# Fitting a nanobody to a DUF3768 surface

The surface this nanobody covers is a stretch of strands, bordered by loops and helical segments, on a bacterial DUF3768 domain-containing protein. It offers a mixture of hydrophobic side chains, polar groups and exposed backbone. Whatever is said here about structures or binding comes from computational prediction, and none of it is measured at the bench.

The target sequence, which may be one domain of the protein: MDAIMNDVKVQRIALLNDAFRKSGFGVVLTCGVQSVHDLQVLLKAVREFNSFDENNDPYGERDFGRINWFGDKVFWKIDYYNRSMDAWEDPLSPNCQRVLTVMLADEY

The starting nanobody: QLQLVESGGGLVQAGGSMRLSCAASGTLIDYIVGWHRQAPGKQRELVAKILAVLIHYDDSVKGRFTISRDNTKNTVYLQMNSLKVEDTAVYYCAANDVIKKDEKYWGQGTQVTVSS

Predicted structure:
């Protein structure tokens, strides 16, 4: 019973993270990422990212990904902020504010 | 190492307006940037924060203050309207890294004095 409820919560988190990422809203681009080849095409690849498995997404939240991009290793990550942006917030909380950051691996 | 320099402080009558600027030595695009203030004998308190499209205000300034940013100038602004004597404080700009590390940088502060 508890394992089934945890799976439901994780699936809901993943759905919210997918929807947020696909929206393109709330994206932060680091300094290094702004200089990559074809930045707008990269952002499309981030929105459409679907290469999750147990090695790269062990908790199933779909909140992190890696893209090899014309010789650059690019990471994207969703963070969960509370309303005052001073702490982590539960991703299912109505007070959660999501931010997607796209960065070079060496900036992480 | 990010350097922050505040400007725009001074003396203003109650009910007046003032605009503070926080100029950074580098890009602020991946930082949470905020204004804090400290009145004599009081703890430093948050006034406002901005990250991308997200903005947060302390309840005491909501509706009177507006935080904004200009990424082309690496500058964050605090527009302060309907100023009250209790807004008198040293105002500090702060920047926090949004990536894993909690890197905090502070400016030296600018004095705002609101006279009745």
């Amino acid at each position: 019973m508890d394992a089934i409820m945890n799976d439901v919560k994780v699936q809901r988190i993943a759905l919210l993270n997918d929807a947020f990422r696909k929206s393109g809203f709330g994206v932060v681009l680091t300094c290094g990422v702004q200089s990559v080849h074809d930045l707008q095409v990269l952002l499309k690849a981030v929105r459409e990212f679907n290469s999750f498995d147990e090695n790269n997404d062990p908790y199933g939240e779909r909140d992190f990904g890696r893209i090899n991009w014309f010789g650059d290793k690019v990471f994207w990550k969703i963070d969960y902020y509370n309303r005052s942006m001073d702490a982590w917030e539960d991703p299912l909380s109505p007070n959660c504010q999501r931010v997607l950051t796209v960065m070079l691996a060496d900036e992480y | 190492q990010l350097q922050l320099v505040e400007s725009g402080g001074g003396l203003v009558q109650a009910g007046g307006s003032m605009r503070l600027s926080c100029a950074a030595s580098g890009t602020l695009i991946d930082y949470i940037v905020g204004w804090h203030r400290q009145a004599p004998g009081k703890q430093r308190e948050l006034v406002a924060k901005i990250l991308a499209v997200l903005i947060h205000y302390d309840d005491s300034v909501k509706g009177r203050f507006t935080i904004s940013r200009d990424n082309t100038k690496n500058t964050v602004y605090l527009q302060m309207n309907s100023l009250k004597v209790e807004d008198t404080a040293v105002y500090y700009c702060a920047a926090n890294d949004v990536i894993k590390k909690d890197e905090k940088y502070w400016g030296q502060g600018t004095q705002v004095t609101v006279s009745s």

Numbering runs sequentially along each chain, without an antibody scheme. At the start, the binder's CDR1 sets T27 against target C31 and I32 against target Y81. CDR2 stretches from target F25 to the loop carrying S84 and M85, while CDR3 reaches target M103 and Y108. Each design is compared with the parent sequence, meaning the best one so far.

## The strands and their borders

What happens with I99N, in the binder's CDR3? The result is a predicted loss. Isoleucine lies against target M103 and Y108, whereas the asparagine design cannot be placed on the target with confidence. A polar amide is probably a poor partner for methionine and an aromatic ring.

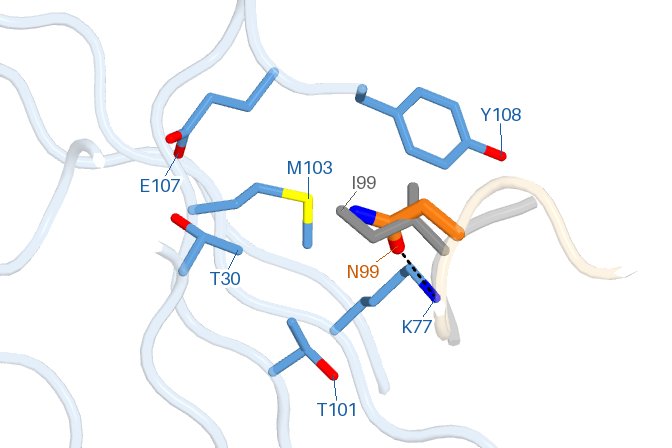
Binder I99N beside target T30, K77, T101, M103, E107 and Y108, with the old side chain gray, the new one orange and target residues blue. Only one of the repeated predictions is pictured each time, with dashes for its possible hydrogen bonds; the text goes by what most predictions agree on, which may be fewer bonds.

How does L51W fare in CDR2? It brings a predicted loss. The binder's leucine nestles among target V28, Y81 and V99, and with tryptophan no reliable arrangement emerges. Both side chains are hydrophobic, so the likely difficulty is fitting a broad, rigid ring into that space.

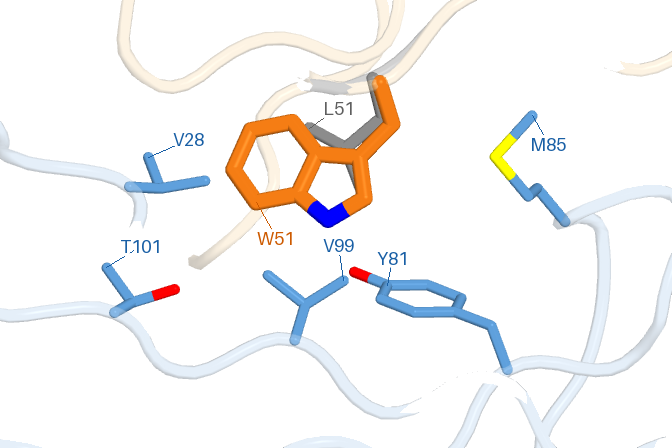
The L51W design laid onto the parent's pose, with target V28, Y81, M85, V99 and T101.

What about I29T, in CDR1? This is a predicted gain, and the design becomes the parent sequence. Isoleucine only grazes target V28, L29 and Q34, but threonine hydrogen bonds to the backbone of L29 and to Q34. A small hydroxyl side chain appears to use polar partners that a hydrocarbon cannot.

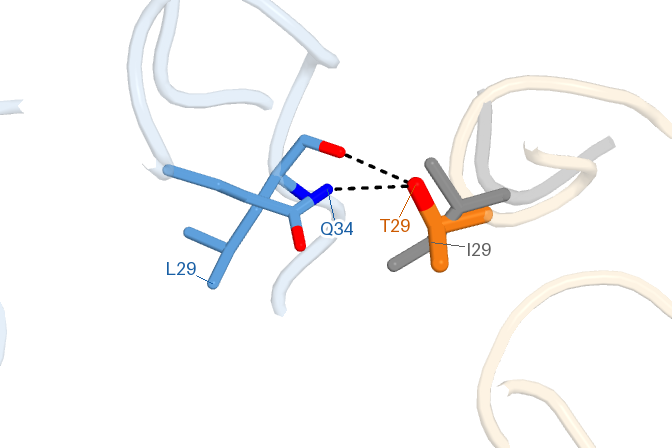
Binder I29T with target L29 and Q34.

Suppose the substitution is I99H? A large predicted loss follows. The parent's isoleucine rests on target M103 and Y108, while the histidine design has no dependable placement. A flat, polar ring presumably cannot stand in for a branched aliphatic side chain here, even with a tyrosine nearby.

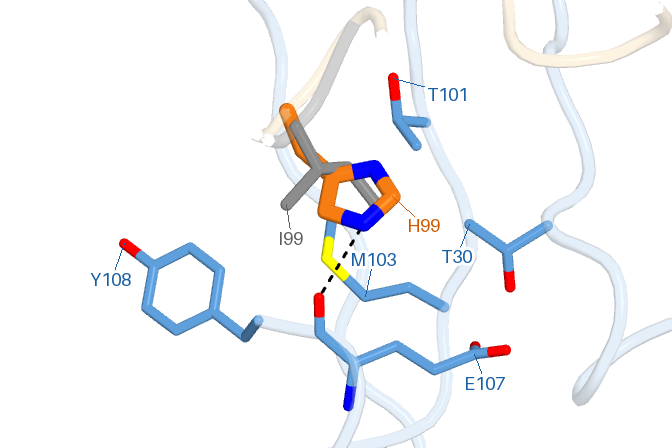
Binder I99H with target T30, T101, M103, E107 and Y108.

What does L54A do in CDR2? It causes a large predicted loss. Leucine reaches target M85 and Q97, and once it is trimmed to a methyl group, the position of the binder becomes uncertain. This suggests that the surface leucine buries helps hold CDR2 against the target.

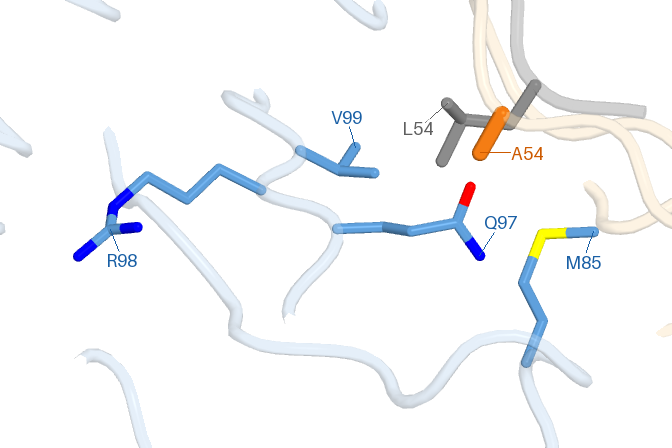
Binder L54A with target M85, Q97, R98 and V99.

Where does L51V leave the design? With a large predicted loss. Leucine's packing against target V28, Y81 and V99 gives way to a complex too uncertain to interpret. Valine is shorter and branches nearer the backbone, so it may fail to reach. Together with tryptophan, it suggests that this site selects for shape as well as hydrophobicity.

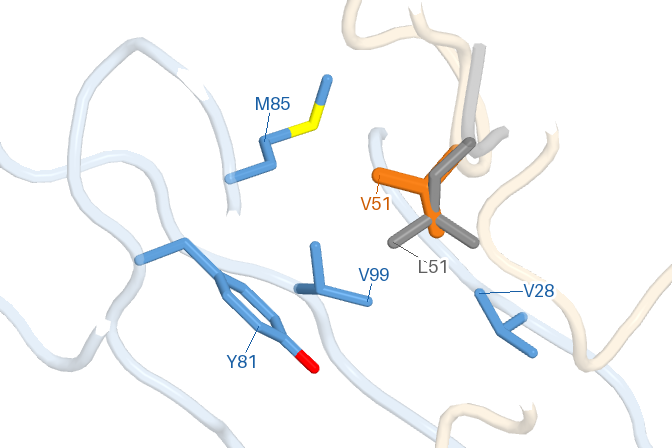
Binder L51V with target V28, Y81, M85 and V99.

And K49Y, also in CDR2? The predicted loss is large. Lysine hydrogen bonds to the backbone of target S84 and M85 and lies along M85, whereas the tyrosine design finds no convincing fit. Either the missing bonds or the added bulk could be responsible, and this design alone cannot separate them.

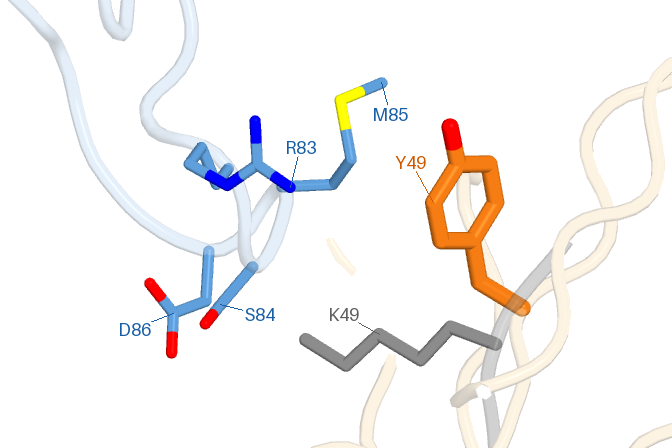
Binder K49Y with target R83, S84, M85 and D86.

What comes of I99M? It gives a large predicted loss. Methionine touches target M103 and Y108 just as isoleucine does, so the contacts do not explain the result. One possibility is that a long, flexible chain costs more to hold in place than a compact, branched one.

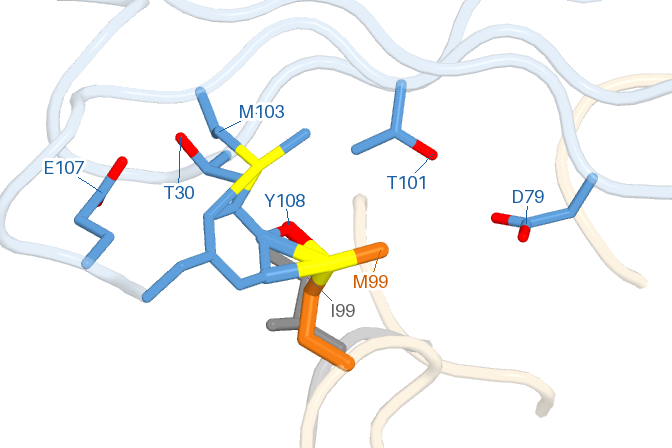
Binder I99M with target T30, D79, T101, M103, E107 and Y108.

## The CDR1 edge and the target's S84 loop

How does T29S+H56Y, spanning CDR1 and CDR2, compare? It yields a predicted gain, and both substitutions enter the parent sequence. Serine keeps threonine's hydrogen bonds to target Q34 and the L29 backbone, and tyrosine rests on target S84 as histidine does. Elsewhere, binder I99 picks up target E107, while binder T27 leaves target C31. The larger ring may cover the loop better, but neither substitution can be credited separately.

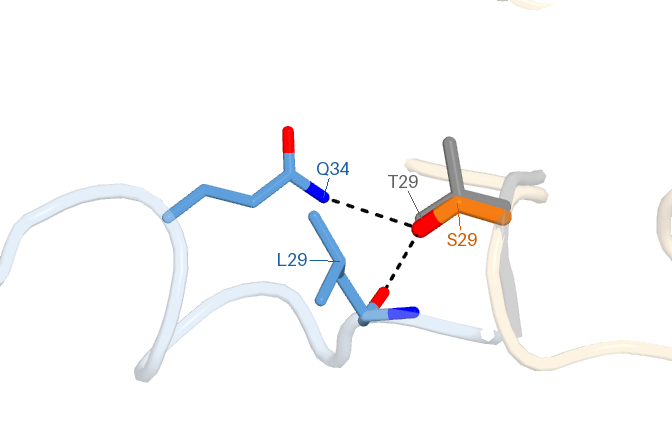
Binder T29S with target L29 and Q34.

What should we expect of Y56Q+V98I? The outcome is a large predicted loss. Tyrosine's packing on target S84 becomes a faint touch of glutamine on R83, S84 and M85. Binder position 98, in CDR3, only skims the strands with either residue. Binder I32 also loses target Y81, binder I99 loses target E107, and the salt bridge from binder K101 to target D79 disappears. Such scattered changes suggest a shifted interface, which either substitution could cause.

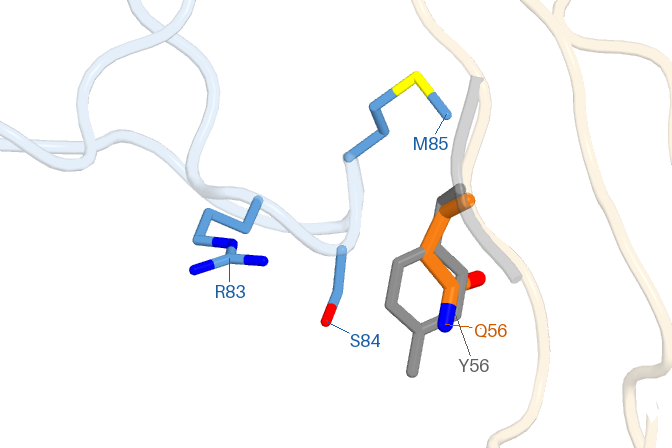
Binder Y56Q with target R83, S84 and M85.

What is the effect of D30S in CDR1? A predicted gain carries it into the parent sequence. Aspartate and serine both sit against target T30, while binder T27 regains target C31 and binder I99 gives up target E107. The local contact offers no clear explanation, though a small neutral residue may be easier to bury partly than a carboxylate.

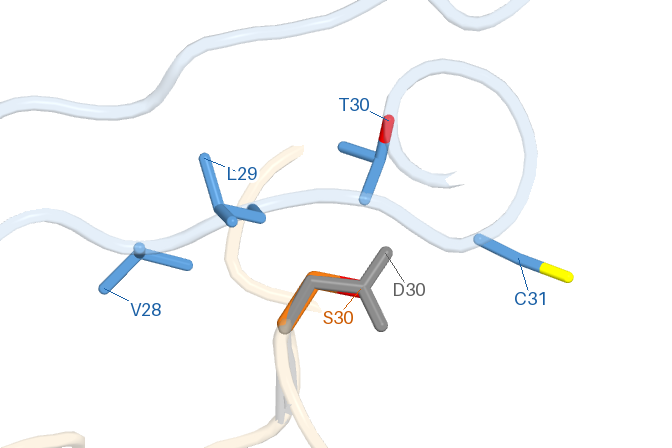
Binder D30S with target V28, L29, T30 and C31.

## The target's G26 loop and the hydrophobic patches

Where does A52N+I99V take the design? To a predicted gain, with both substitutions carried forward. In CDR2, alanine scarcely meets target V27 and V28, whereas asparagine lies against target G26 and hydrogen bonds to the backbone of G26 and V27. In CDR3, valine keeps isoleucine's contacts with target M103 and Y108 but drops the one with T30. The new backbone bonds are a plausible cause, although the pair does not isolate them.

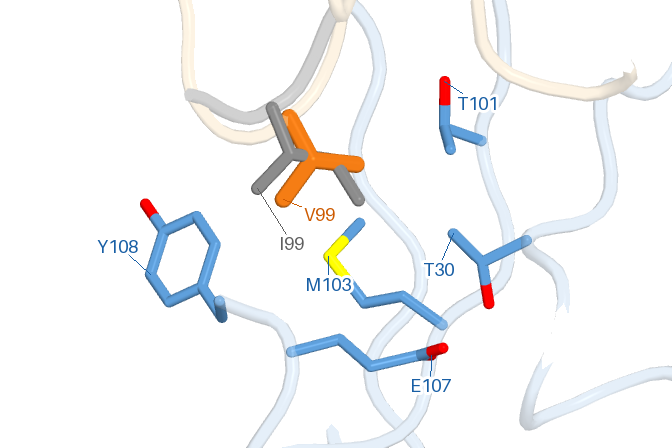
Binder I99V with target T30, T101, M103, E107 and Y108.

What if the substitutions are S29G+V99I? They amount to a predicted loss. Glycine lacks serine's hydrogen bonds to target Q34 and the L29 backbone, and merely brushes target V28 and L29. Isoleucine adds target T30 and T101 to valine's contacts with M103 and Y108. The missing hydroxyl and a looser CDR1 may outweigh that extra packing, but isoleucine could also contribute to the loss.

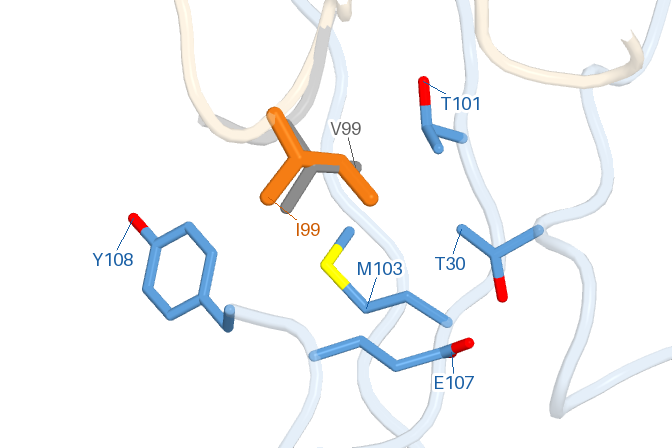
Binder V99I with target T30, T101, M103, E107 and Y108.

How does CDR2 respond to K49Y+L51G? The design shows a large predicted loss. In the parent sequence, lysine bonds to the backbone of target S84 and M85, and leucine covers target V28 and V99. With both replaced, no trustworthy complex is predicted. Tyrosine is already unfavorable alone, and glycine probably leaves the hydrophobic site empty.

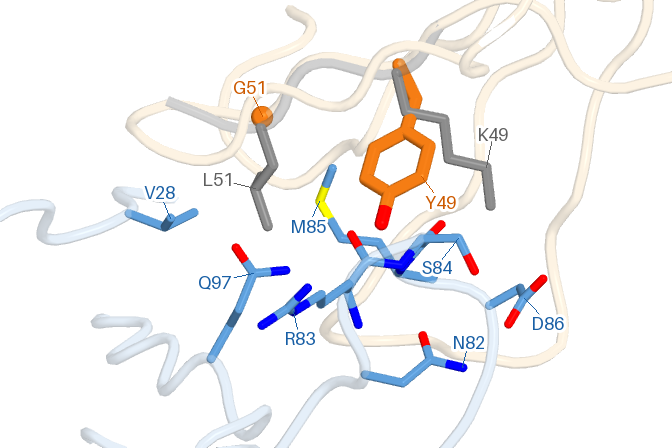
The K49Y+L51G design laid onto the parent's pose, with target V28, N82, R83, S84, M85, D86 and Q97.

What follows from N52S? Predicted binding is about level, and the parent sequence keeps asparagine. Serine retains hydrogen bonding to the backbone of target G26, without asparagine's bond to V27 or its packing on G26. A smaller polar residue seems sufficient at this loop.

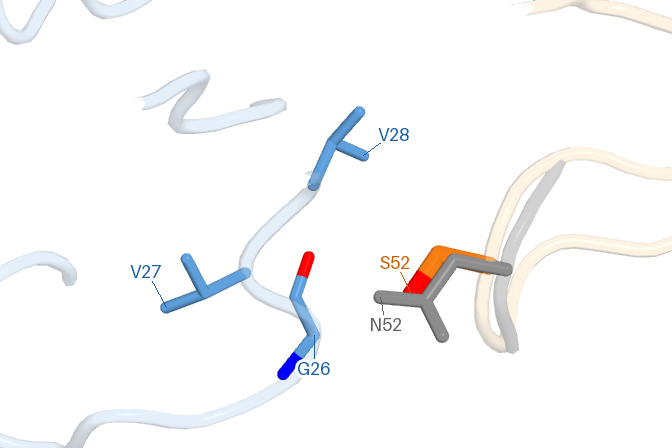
Binder N52S with target G26, V27 and V28.

## Around target R83, S84 and M85

What does K49A do? It leaves predicted binding essentially unchanged, and lysine stays in the parent sequence. Alanine hardly reaches target S84 and M85, giving up the backbone hydrogen bonds and the packing on M85. Those contacts therefore seem to add little overall, and the loss with K49Y more likely reflects the bulk of the ring. A hydrogen bond in a model need not be one the interface depends on.

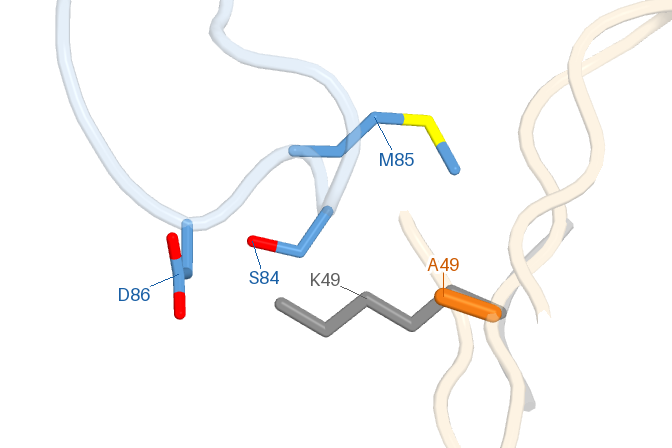
Binder K49A with target S84, M85 and D86.

How does S30P+Y56K turn out? As a large predicted loss. Proline still meets target T30 and lysine still meets target S84, but the hydrogen bond to target Q34 passes from binder S29 to binder T27, and binder I32 loses target M85. Binder K101 also moves away from the like charge of target K77, which ought to help. Proline may distort CDR1, or lysine may sit poorly near the positive target R83, and the two effects cannot be separated here.

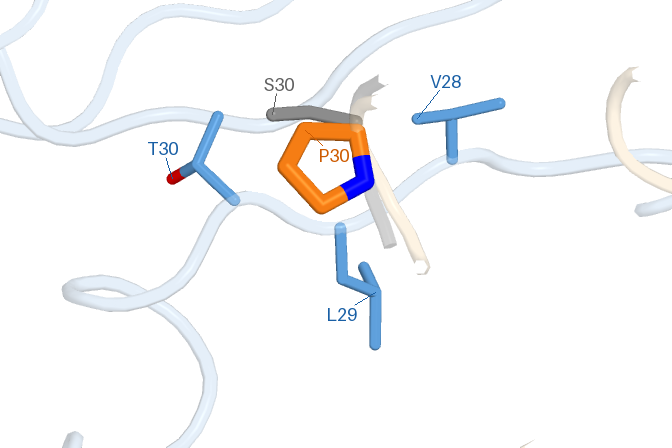
Binder S30P with target V28, L29 and T30.

What happens with L51V+Y56E? This pair produces a large predicted loss. Valine contacts target M85 in place of leucine's partners, V28 and V99. Glutamate exchanges tyrosine's packing on target S84 for a salt bridge with R83 and a hydrogen bond to Q97. Binder K49 gains packing on target S84, but binder N52 loses its bond to target G26, and binder L54 leaves target M85 and Q97. Since L51V alone gives a large predicted loss, glutamate need not be at fault, but its polar contacts evidently do not make up for the disturbed packing.

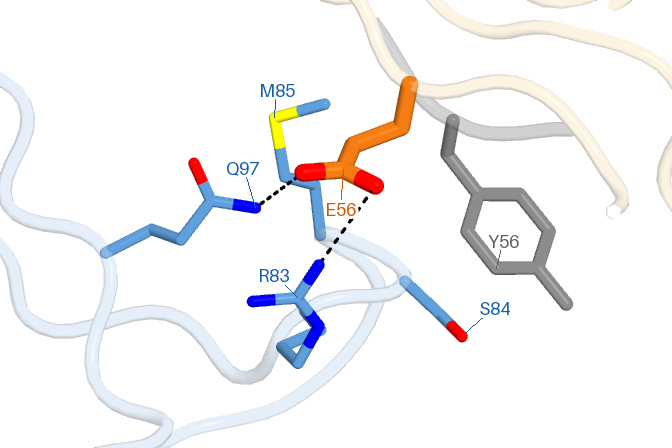
Binder Y56E with target R83, S84, M85 and Q97.

## The whole interface

The best design overall is the one formed by A52N+I99V. Relative to the start it carries I29S+D30S+A52N+H56Y+I99V, a large predicted gain, and its interface is modelled with confidence.

Its sequence: QLQLVESGGGLVQAGGSMRLSCAASGTLSSYIVGWHRQAPGKQRELVAKILNVLIYYDDSVKGRFTISRDNTKNTVYLQMNSLKVEDTAVYYCAANDVVKKDEKYWGQGTQVTVSS

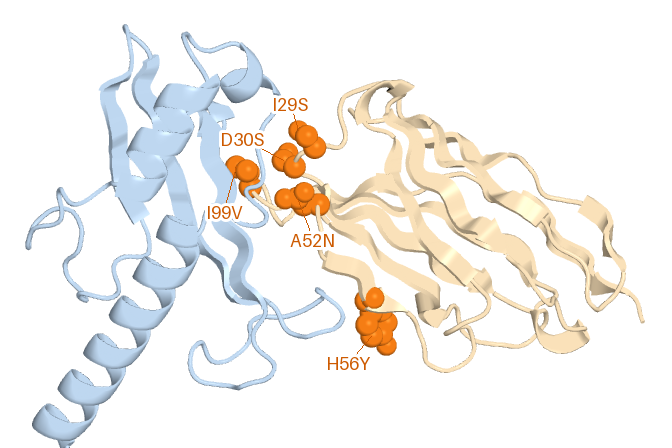
The whole final complex, with the target pale blue, the binder pale orange and the side chains that differ from the start as orange spheres.

So what does this target want from a binder? The predictions favor aliphatic side chains of the right shape: leucine at binder position 51 against target V28 and V99, leucine at 54 against target M85 and Q97, and valine or isoleucine at 99 against target M103 and Y108.

Around these, they favor small polar residues. Serine or threonine at binder position 29 bonds to target Q34 and the L29 backbone, asparagine or serine at 52 bonds to the target's G26 loop, and serine is preferred to aspartate at 30. Tyrosine at 56 appears to suit target S84, though it is only ever tested alongside another substitution. Binder position 49 accepts lysine or alanine.

The predictions argue against shortening the leucine at binder position 51 or 54, and against tryptophan at 51, tyrosine at 49, and asparagine, histidine or methionine at 99. Glycine at 29, proline at 30, isoleucine at 98, and glutamine, lysine or glutamate at 56 are suspect on the weaker evidence of paired substitutions. Overall, the favored designs keep the hydrophobic fit intact and add hydrogen bonds to the target's exposed backbone around it.